User: The target is chorismate lyase from Planctomycetia: MTKRLEELIRLFFSDPKELGTFSHVQSTEVPEPYRHLLAHEHHMTVTVEAFHRSLVDVKVLEKNVSENHYARRILLVRQDNQEVVQWGIMRIDLSQVAEEVAERIRAEETPLGRILIEHNVLRSIHLLNLWQVEPGPELNEWFENCPNPVYGRTAIIECNHQPAIELIEIVTPGSTVLNL
The starting design is a 65-residue minibinder: NIVSKFDFKGKTRREFLDIFFDFFPEYIKEQVKKNGGKPLSDDETLEIRLTLYEKFLKAFLKQNQ

Computed backbone of the complex, before any changes:
């Protein structure tokens, strides 16, 4: 497990095994549909909506706020059937976004991805690592009949060419039959 | 540009999704024709789908603000 991943997990968990056991994998080791969901440099909101053919909502489970950082533990939930299809942690450096974007983030009324799209923020996603995850109690809590293993990614979002958001994103195909 | 041909005002989220997913296979067929009839790989198709979906989503959100 990388130092970055451990730091993200420890924002909300004193024991990382509460989330799961992580093994680094190459994209060629990731089975479908996980590879199509994770092994790219697009927003996960876009990806899960296109895969499930449903818009999603964010549910904020917990936050961890410091002077210049805002971190969240979240779910993405399908609007059409309320199925949880993604679990994640994001850590946002509020100094790296425009003030009006930071204010909307702090207001916690609008999903981060929607804020960035609506404000037309210049952004790029950088995939860091792919992970095989043996799910711990946290993932078994939120994913209905959680598969073992599941898969995730660590990524960074740059806003205006500056690193602004650090992510761990864990997905399940849920009830969706593979759509290519 | 391609998105400007679509009117999402007053559309439900289901209608938006139906419009995109009805259009996308036809767009891919046209890209294959432009590529001399050679099929696109799964990865190429995925990249196009995600890029276009984001553009369509932006338009849908703006038109229904």
């Amino acid at each position: 497990m990388t130092k970055r991943l451990e730091e993200l997990i420890r924002l909300f968990f004193s024991d990382p095994k509460e989330l799961g056991t992580f093994s680094h994998v190459q994209s060629t080791e990731v089975p479908e549909p996980y590879r199509h969901l994770l092994a790219h440099e697009h927003h996960m909101t876009v990806t899960v909506e296109a895969f499930h053919r449903s818009l999603v909502d964010v549910k904020v489970l917990e936050k961890n706020v410091s002077e210049n950082h805002y971190a969240r533990r979240i779910l993405l939930v399908r609007q059409d059937n309320q199925e949880v299809v993604q679990w994640g942690i994001m850590r946002i450096d509020l100094s790296q976004v425009a003030e009006e974007v930071a204010e909307r983030i702090r207001a916690e009324e609008t999903p981060l991805g929607r804020i960035l799209i609506e404000h037309n923020v210049l952004r790029s996603i950088h995939l860091l690592n792919l992970w095989q995850v043996e799910p711990g109690p946290e993932l078994n809590e939120w994913f209905e009949n959680c598969p073992n293993p599941v898969y995730g990614r660590t990524a960074i979002i740059e806003c205006n060419h500056q690193p602004a958001i650090e992510l761990i994103e864990i997905v399940t195909p849920g009830s969706t039959v593979l759509n290519l | 540009n391609i998105v400007s041909k679509f009117d999402f005002k007053g559309k439900t989220r289901r209608e938006f999704l139906d419009i995109f997913f009805d259009f996308f296979p036809e767009y891919i067929k046209e890209q294959v024709k432009k590529n001399g009839g050679k099929p696109l790989s799964d990865d190429e198709t995925l990249e196009i789908r995600l890029t276009l979906y984001e553009k369509f989503l932006k338009a849908f959100l703006k038109q229904n603000q």
Where do they meet?

Expert: The binder's second helix lies across the target's H36, H42 and helical V46 to A50, reaching R114, I117 and R123. Its first helix covers the target's R53 to L55 loop and Q79. All structures and binding changes here come from computational prediction, not measurement.

User: The binder's F21 rests against the target's A50 and R53. Should I prioritize F21G?

Expert: No, predicted binding falls sharply. Glycine makes no lasting target contact. Losing the ring probably uncovers this patch, and glycine may also loosen the helix.

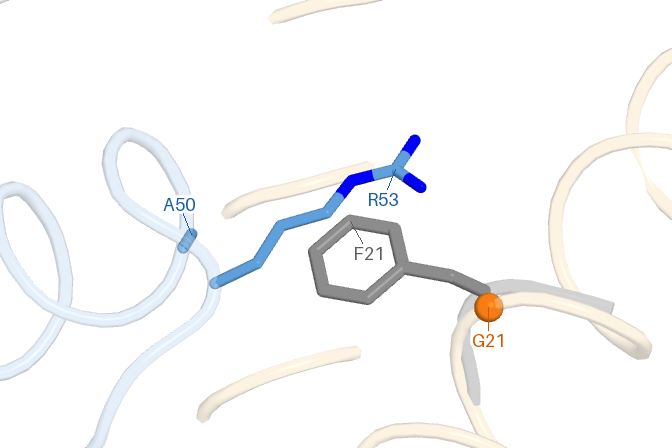
F21G beside the target's A50 and R53, with the old side chain gray, the new one orange and target residues blue. Here and below, any dashes link polar atoms that lie close in one sampled model; some don't hold up in repeat predictions, and the text doesn't count them.

User: The binder's Y53 lies against the target's V46, E49 and A50, and hydrogen bonds to E49. Does binding get worse or better with Y53W?

Expert: Much worse, most likely. The model cannot place this candidate with confidence, so its contacts are unknown. Tryptophan is bulkier and lacks tyrosine's hydroxyl, either of which could matter.

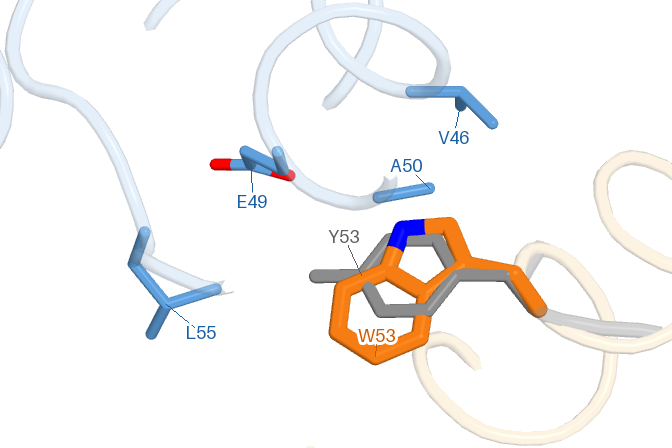
Y53W with the target's V46, E49, A50 and L55.

User: P25, in the binder's first helix, has no consistent target contact. If it becomes glutamate, P25E, which way does binding move?

Expert: Upward, most likely, making this the current lead. E25 has no consistent contact either, so the interface does not explain the gain. Replacing proline may steady the helix.

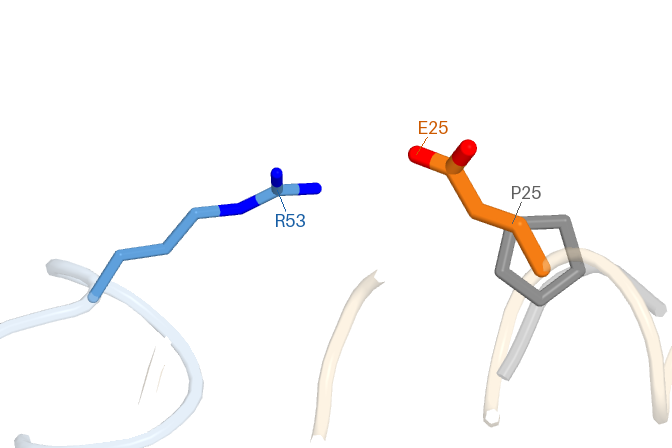
P25E with the target's R53.

User: The binder's E54 touches the target's V46 and I117 and forms a salt bridge with R123. Is E54G stronger or weaker?

Expert: Far weaker, by prediction. Glycine only grazes V46, and the binder shifts. Other links go too, including the binder's D43 salt bridge to the target's R35 and its E47 hydrogen bond to the target's H42. The glutamate seems to hold the helix in position.

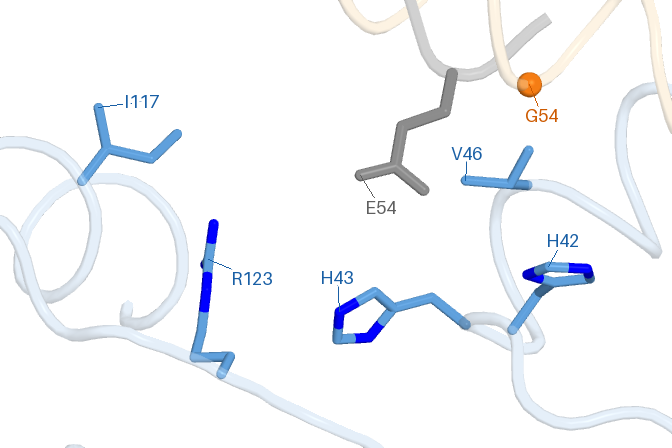
E54G with the target's H42, V46, I117 and R123.

User: Should I prioritize E54K, which reverses the charge of that same partner of the target's R123?

Expert: No, expect a steep drop. Lysine touches the target's V46 and hydrogen bonds to its H42, but the R123 bridge is gone. The binder shifts again, its R13 leaving the target's Q79 and approaching the like-charged R114. Both substitutions suggest that the negative charge matters here.

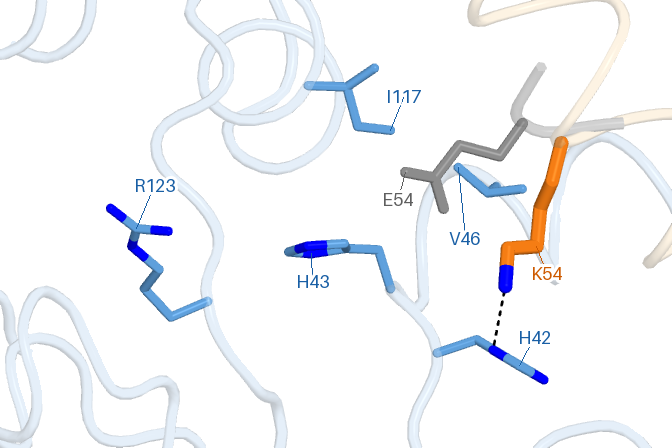
E54K with the target's H42, V46, I117 and R123.

User: Back to the binder's F21, over the target's A50 and R53. Is binding worse or better with F21Y?

Expert: Worse, most likely. Tyrosine still leans on R53 and hydrogen bonds to the A50 backbone, but the binder's R14 loses its bond to the target's R53 backbone. Taken with glycine, this suggests that the spot prefers a purely nonpolar ring.

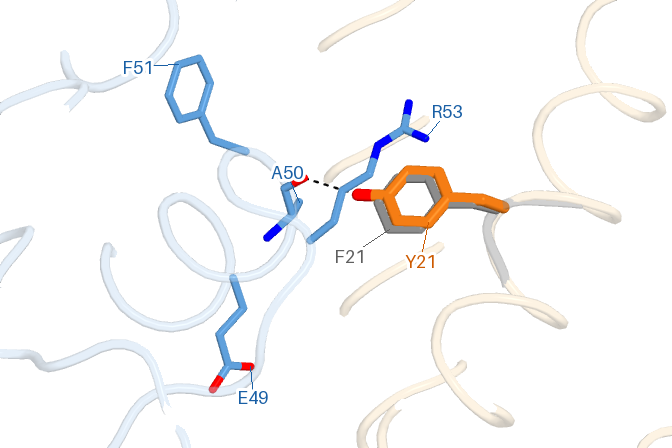
F21Y with the target's E49, A50, F51 and R53.

User: L46, in the binder's second helix, touches only the target's H36. If the current lead acquires L46F, where does binding go?

Expert: Up, in the prediction, and this candidate becomes the current lead. Phenylalanine keeps H36 and reaches the target's T47, F51, L178 and L180, apparently filling a largely nonpolar hollow that leucine cannot span. The binder's D43 also gains a hydrogen bond to the target's H36, though it now sits near the like-charged E32.

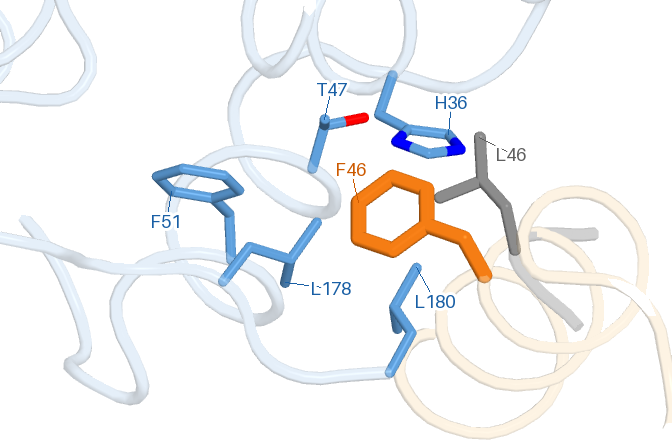
L46F with the target's H36, T47, F51, L178 and L180.

User: The binder's L50 sits against the target's H40, H42 and T47. Stronger or weaker with L50I?

Expert: Neither; the two are predicted to be about equal. Isoleucine keeps H42 and T47 but loses H40, while the binder's T45 picks up the target's L180. A similarly sized nonpolar side chain seems to serve, and leucine stays.

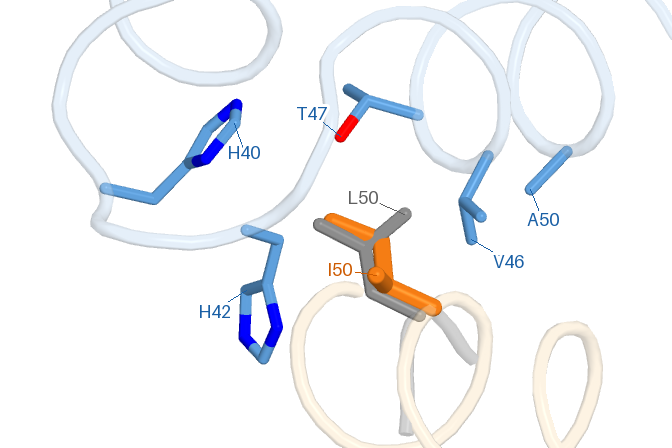
L50I with the target's H40, H42, V46, T47 and A50.

User: The binder's R13 touches the target's L55 and hydrogen bonds to Q79. The binder's R49 touches the target's A50 and bonds to its backbone, close to the positive R53. Should I prioritize R13S/R49L?

Expert: Yes, modelled binding rises, and both mutations enter the current lead. S13 keeps L55 and L49 keeps A50, without the hydrogen bonds. The binder's F16 and T45 gain contact with the target's L55 and L180, respectively. Relieving repulsion near the target's R53 could help, but neither mutation is tested alone, so the credit cannot be divided.

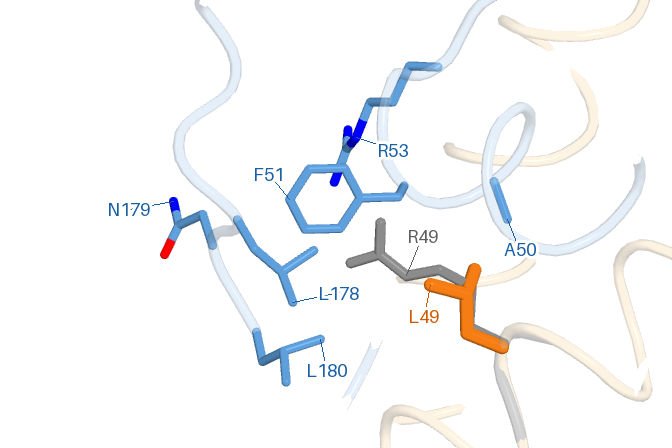
R49L, from R13S/R49L, with the target's A50, F51, R53, L178 and L180.

User: The binder's L17 covers the target's R53, S54 and L55, and its D42 touches the target's L180. Does L17Y/D42M make binding worse or better?

Expert: Most likely neither, so neither mutation is kept. Y17 covers the same loop and hydrogen bonds to the S54 and L55 backbone, while M42 stays on L180. The binder's L49 gains that leucine too, but its F16, F21 and F46 lose contact with the target's L55, A50 and L180, respectively. Gains and losses may cancel.

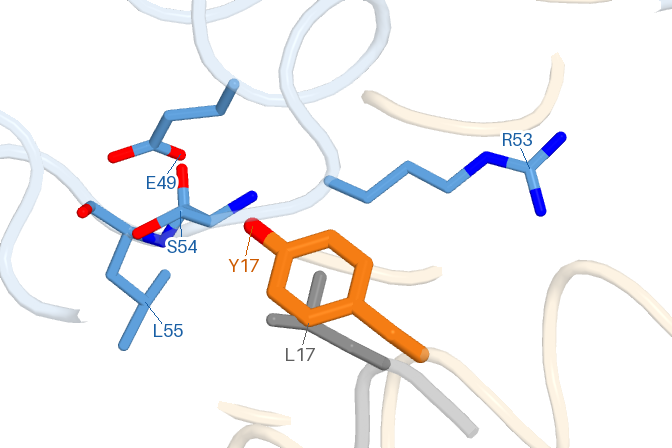
L17Y, from L17Y/D42M, with the target's E49, R53, S54 and L55.

User: The binder's Y53 still touches the target's V46, E49 and A50 and bonds to E49. Which way does Y53W move binding in the current lead?

Expert: Downward, most likely, though less steeply than before. Tryptophan retains those neighbors and reaches the target's L55, but trades the E49 hydrogen bond for one to the V46 backbone. The binder's F16 and L17 both lose L55, so the larger ring may be crowding them out.

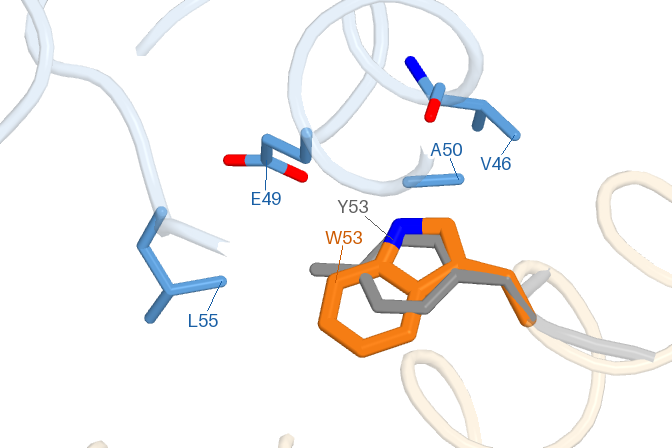
Y53W with the target's V46, E49, A50 and L55.

User: The binder's K58 lies on the target's I117 and hydrogen bonds to N120. Is K58I stronger or weaker?

Expert: About equal, by prediction, and lysine stays. Isoleucine keeps I117 without the N120 bond, and the binder's E54 loses its own contact with I117. That hydrogen bond appears dispensable.

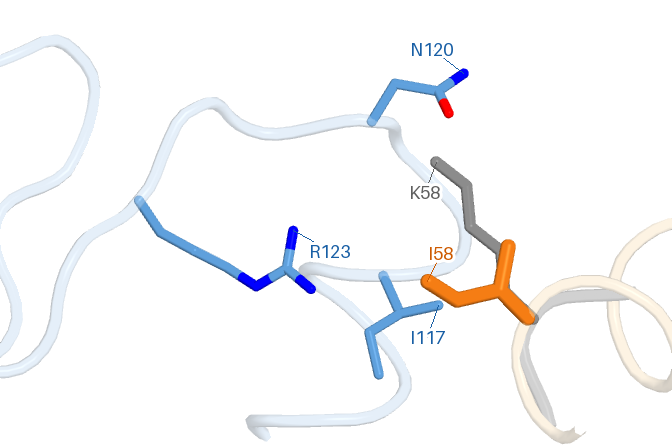
K58I with the target's I117, N120 and R123.

User: Q65, at the binder's tip, just brushes the target's E118. Should I prioritize Q65H?

Expert: There is no particular reason to, as expected binding hardly changes. Histidine hydrogen bonds to E118, and the binder's L50 regains the target's V46. A bond from a chain end may add little because it competes with water. Glutamine remains.

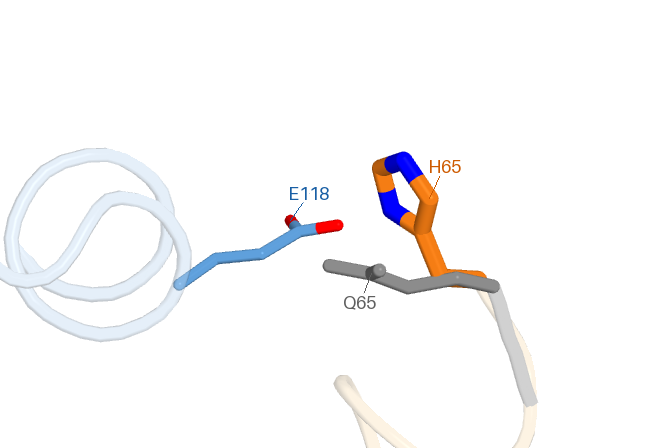
Q65H with the target's E118.

User: The binder's D42 rests against the target's L180. Is binding worse or better with D42E alone?

Expert: Most likely neither, so aspartate stays. Glutamate keeps the same charge and the same contact, and its extra length finds no new partner.

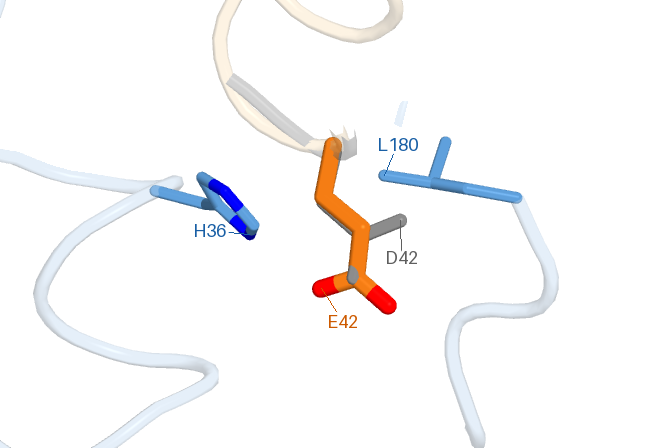
D42E with the target's H36 and L180.

User: Suppose the current lead acquires Y53D, replacing the tyrosine that covers the target's V46 and A50 and bonds to E49. Where does binding go?

Expert: Far down, most likely. Aspartate touches only V46, and the binder's F16, L17 and D42 lose the target's L55, R53 and L180, respectively. It probably covers too little and brings a negative charge near the target's E49. Tyrosine appears to offer a combination of size and hydrogen bonding that neither replacement matches.

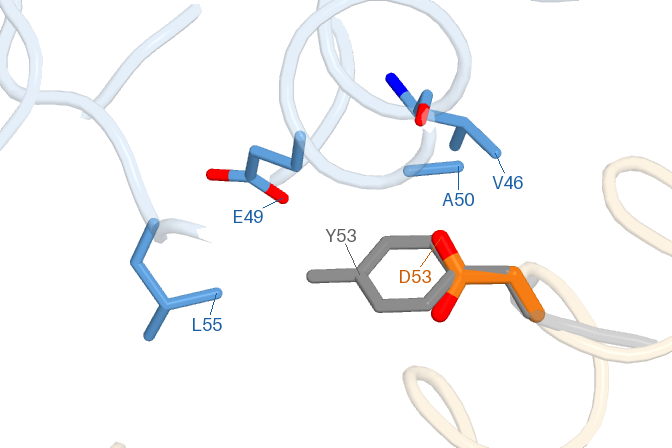
Y53D with the target's V46, E49, A50 and L55.

User: Which design comes out best overall, and what does this target want?

Expert: The best carries R13S/P25E/L46F/R49L, with a confidently modelled interface and far better predicted binding than the start: NIVSKFDFKGKTSREFLDIFFDFFEEYIKEQVKKNGGKPLSDDETFEILLTLYEKFLKAFLKQNQ

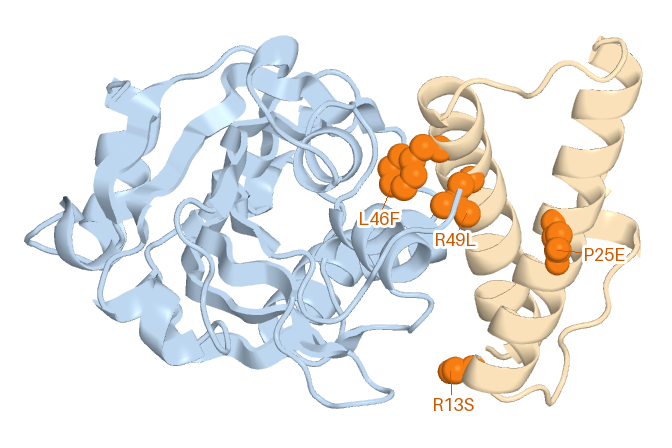
The final complex, with the target pale blue, the binder pale orange and side chains that differ from the start as orange spheres.

The predictions favor three aromatic anchors on the binder: F21 over the target's A50 and R53, F46 among its H36, T47, F51, L178 and L180, and Y53 across its V46 and A50, bonded to E49. They also favor an acidic residue at binder position 54, facing the target's R123.

Glutamate is preferred to proline at binder position 25, and S13 with L49 to the two arginines, though only as a pair. Position 50 accepts leucine or isoleucine, and the mutations tried at 42, 58 and 65 make little predicted difference.

The models argue against glycine or tyrosine at binder position 21, tryptophan or aspartate at 53, and glycine or lysine at 54. A new hydrogen bond is not by itself a reason to expect tighter binding, especially if it costs an anchor its fit.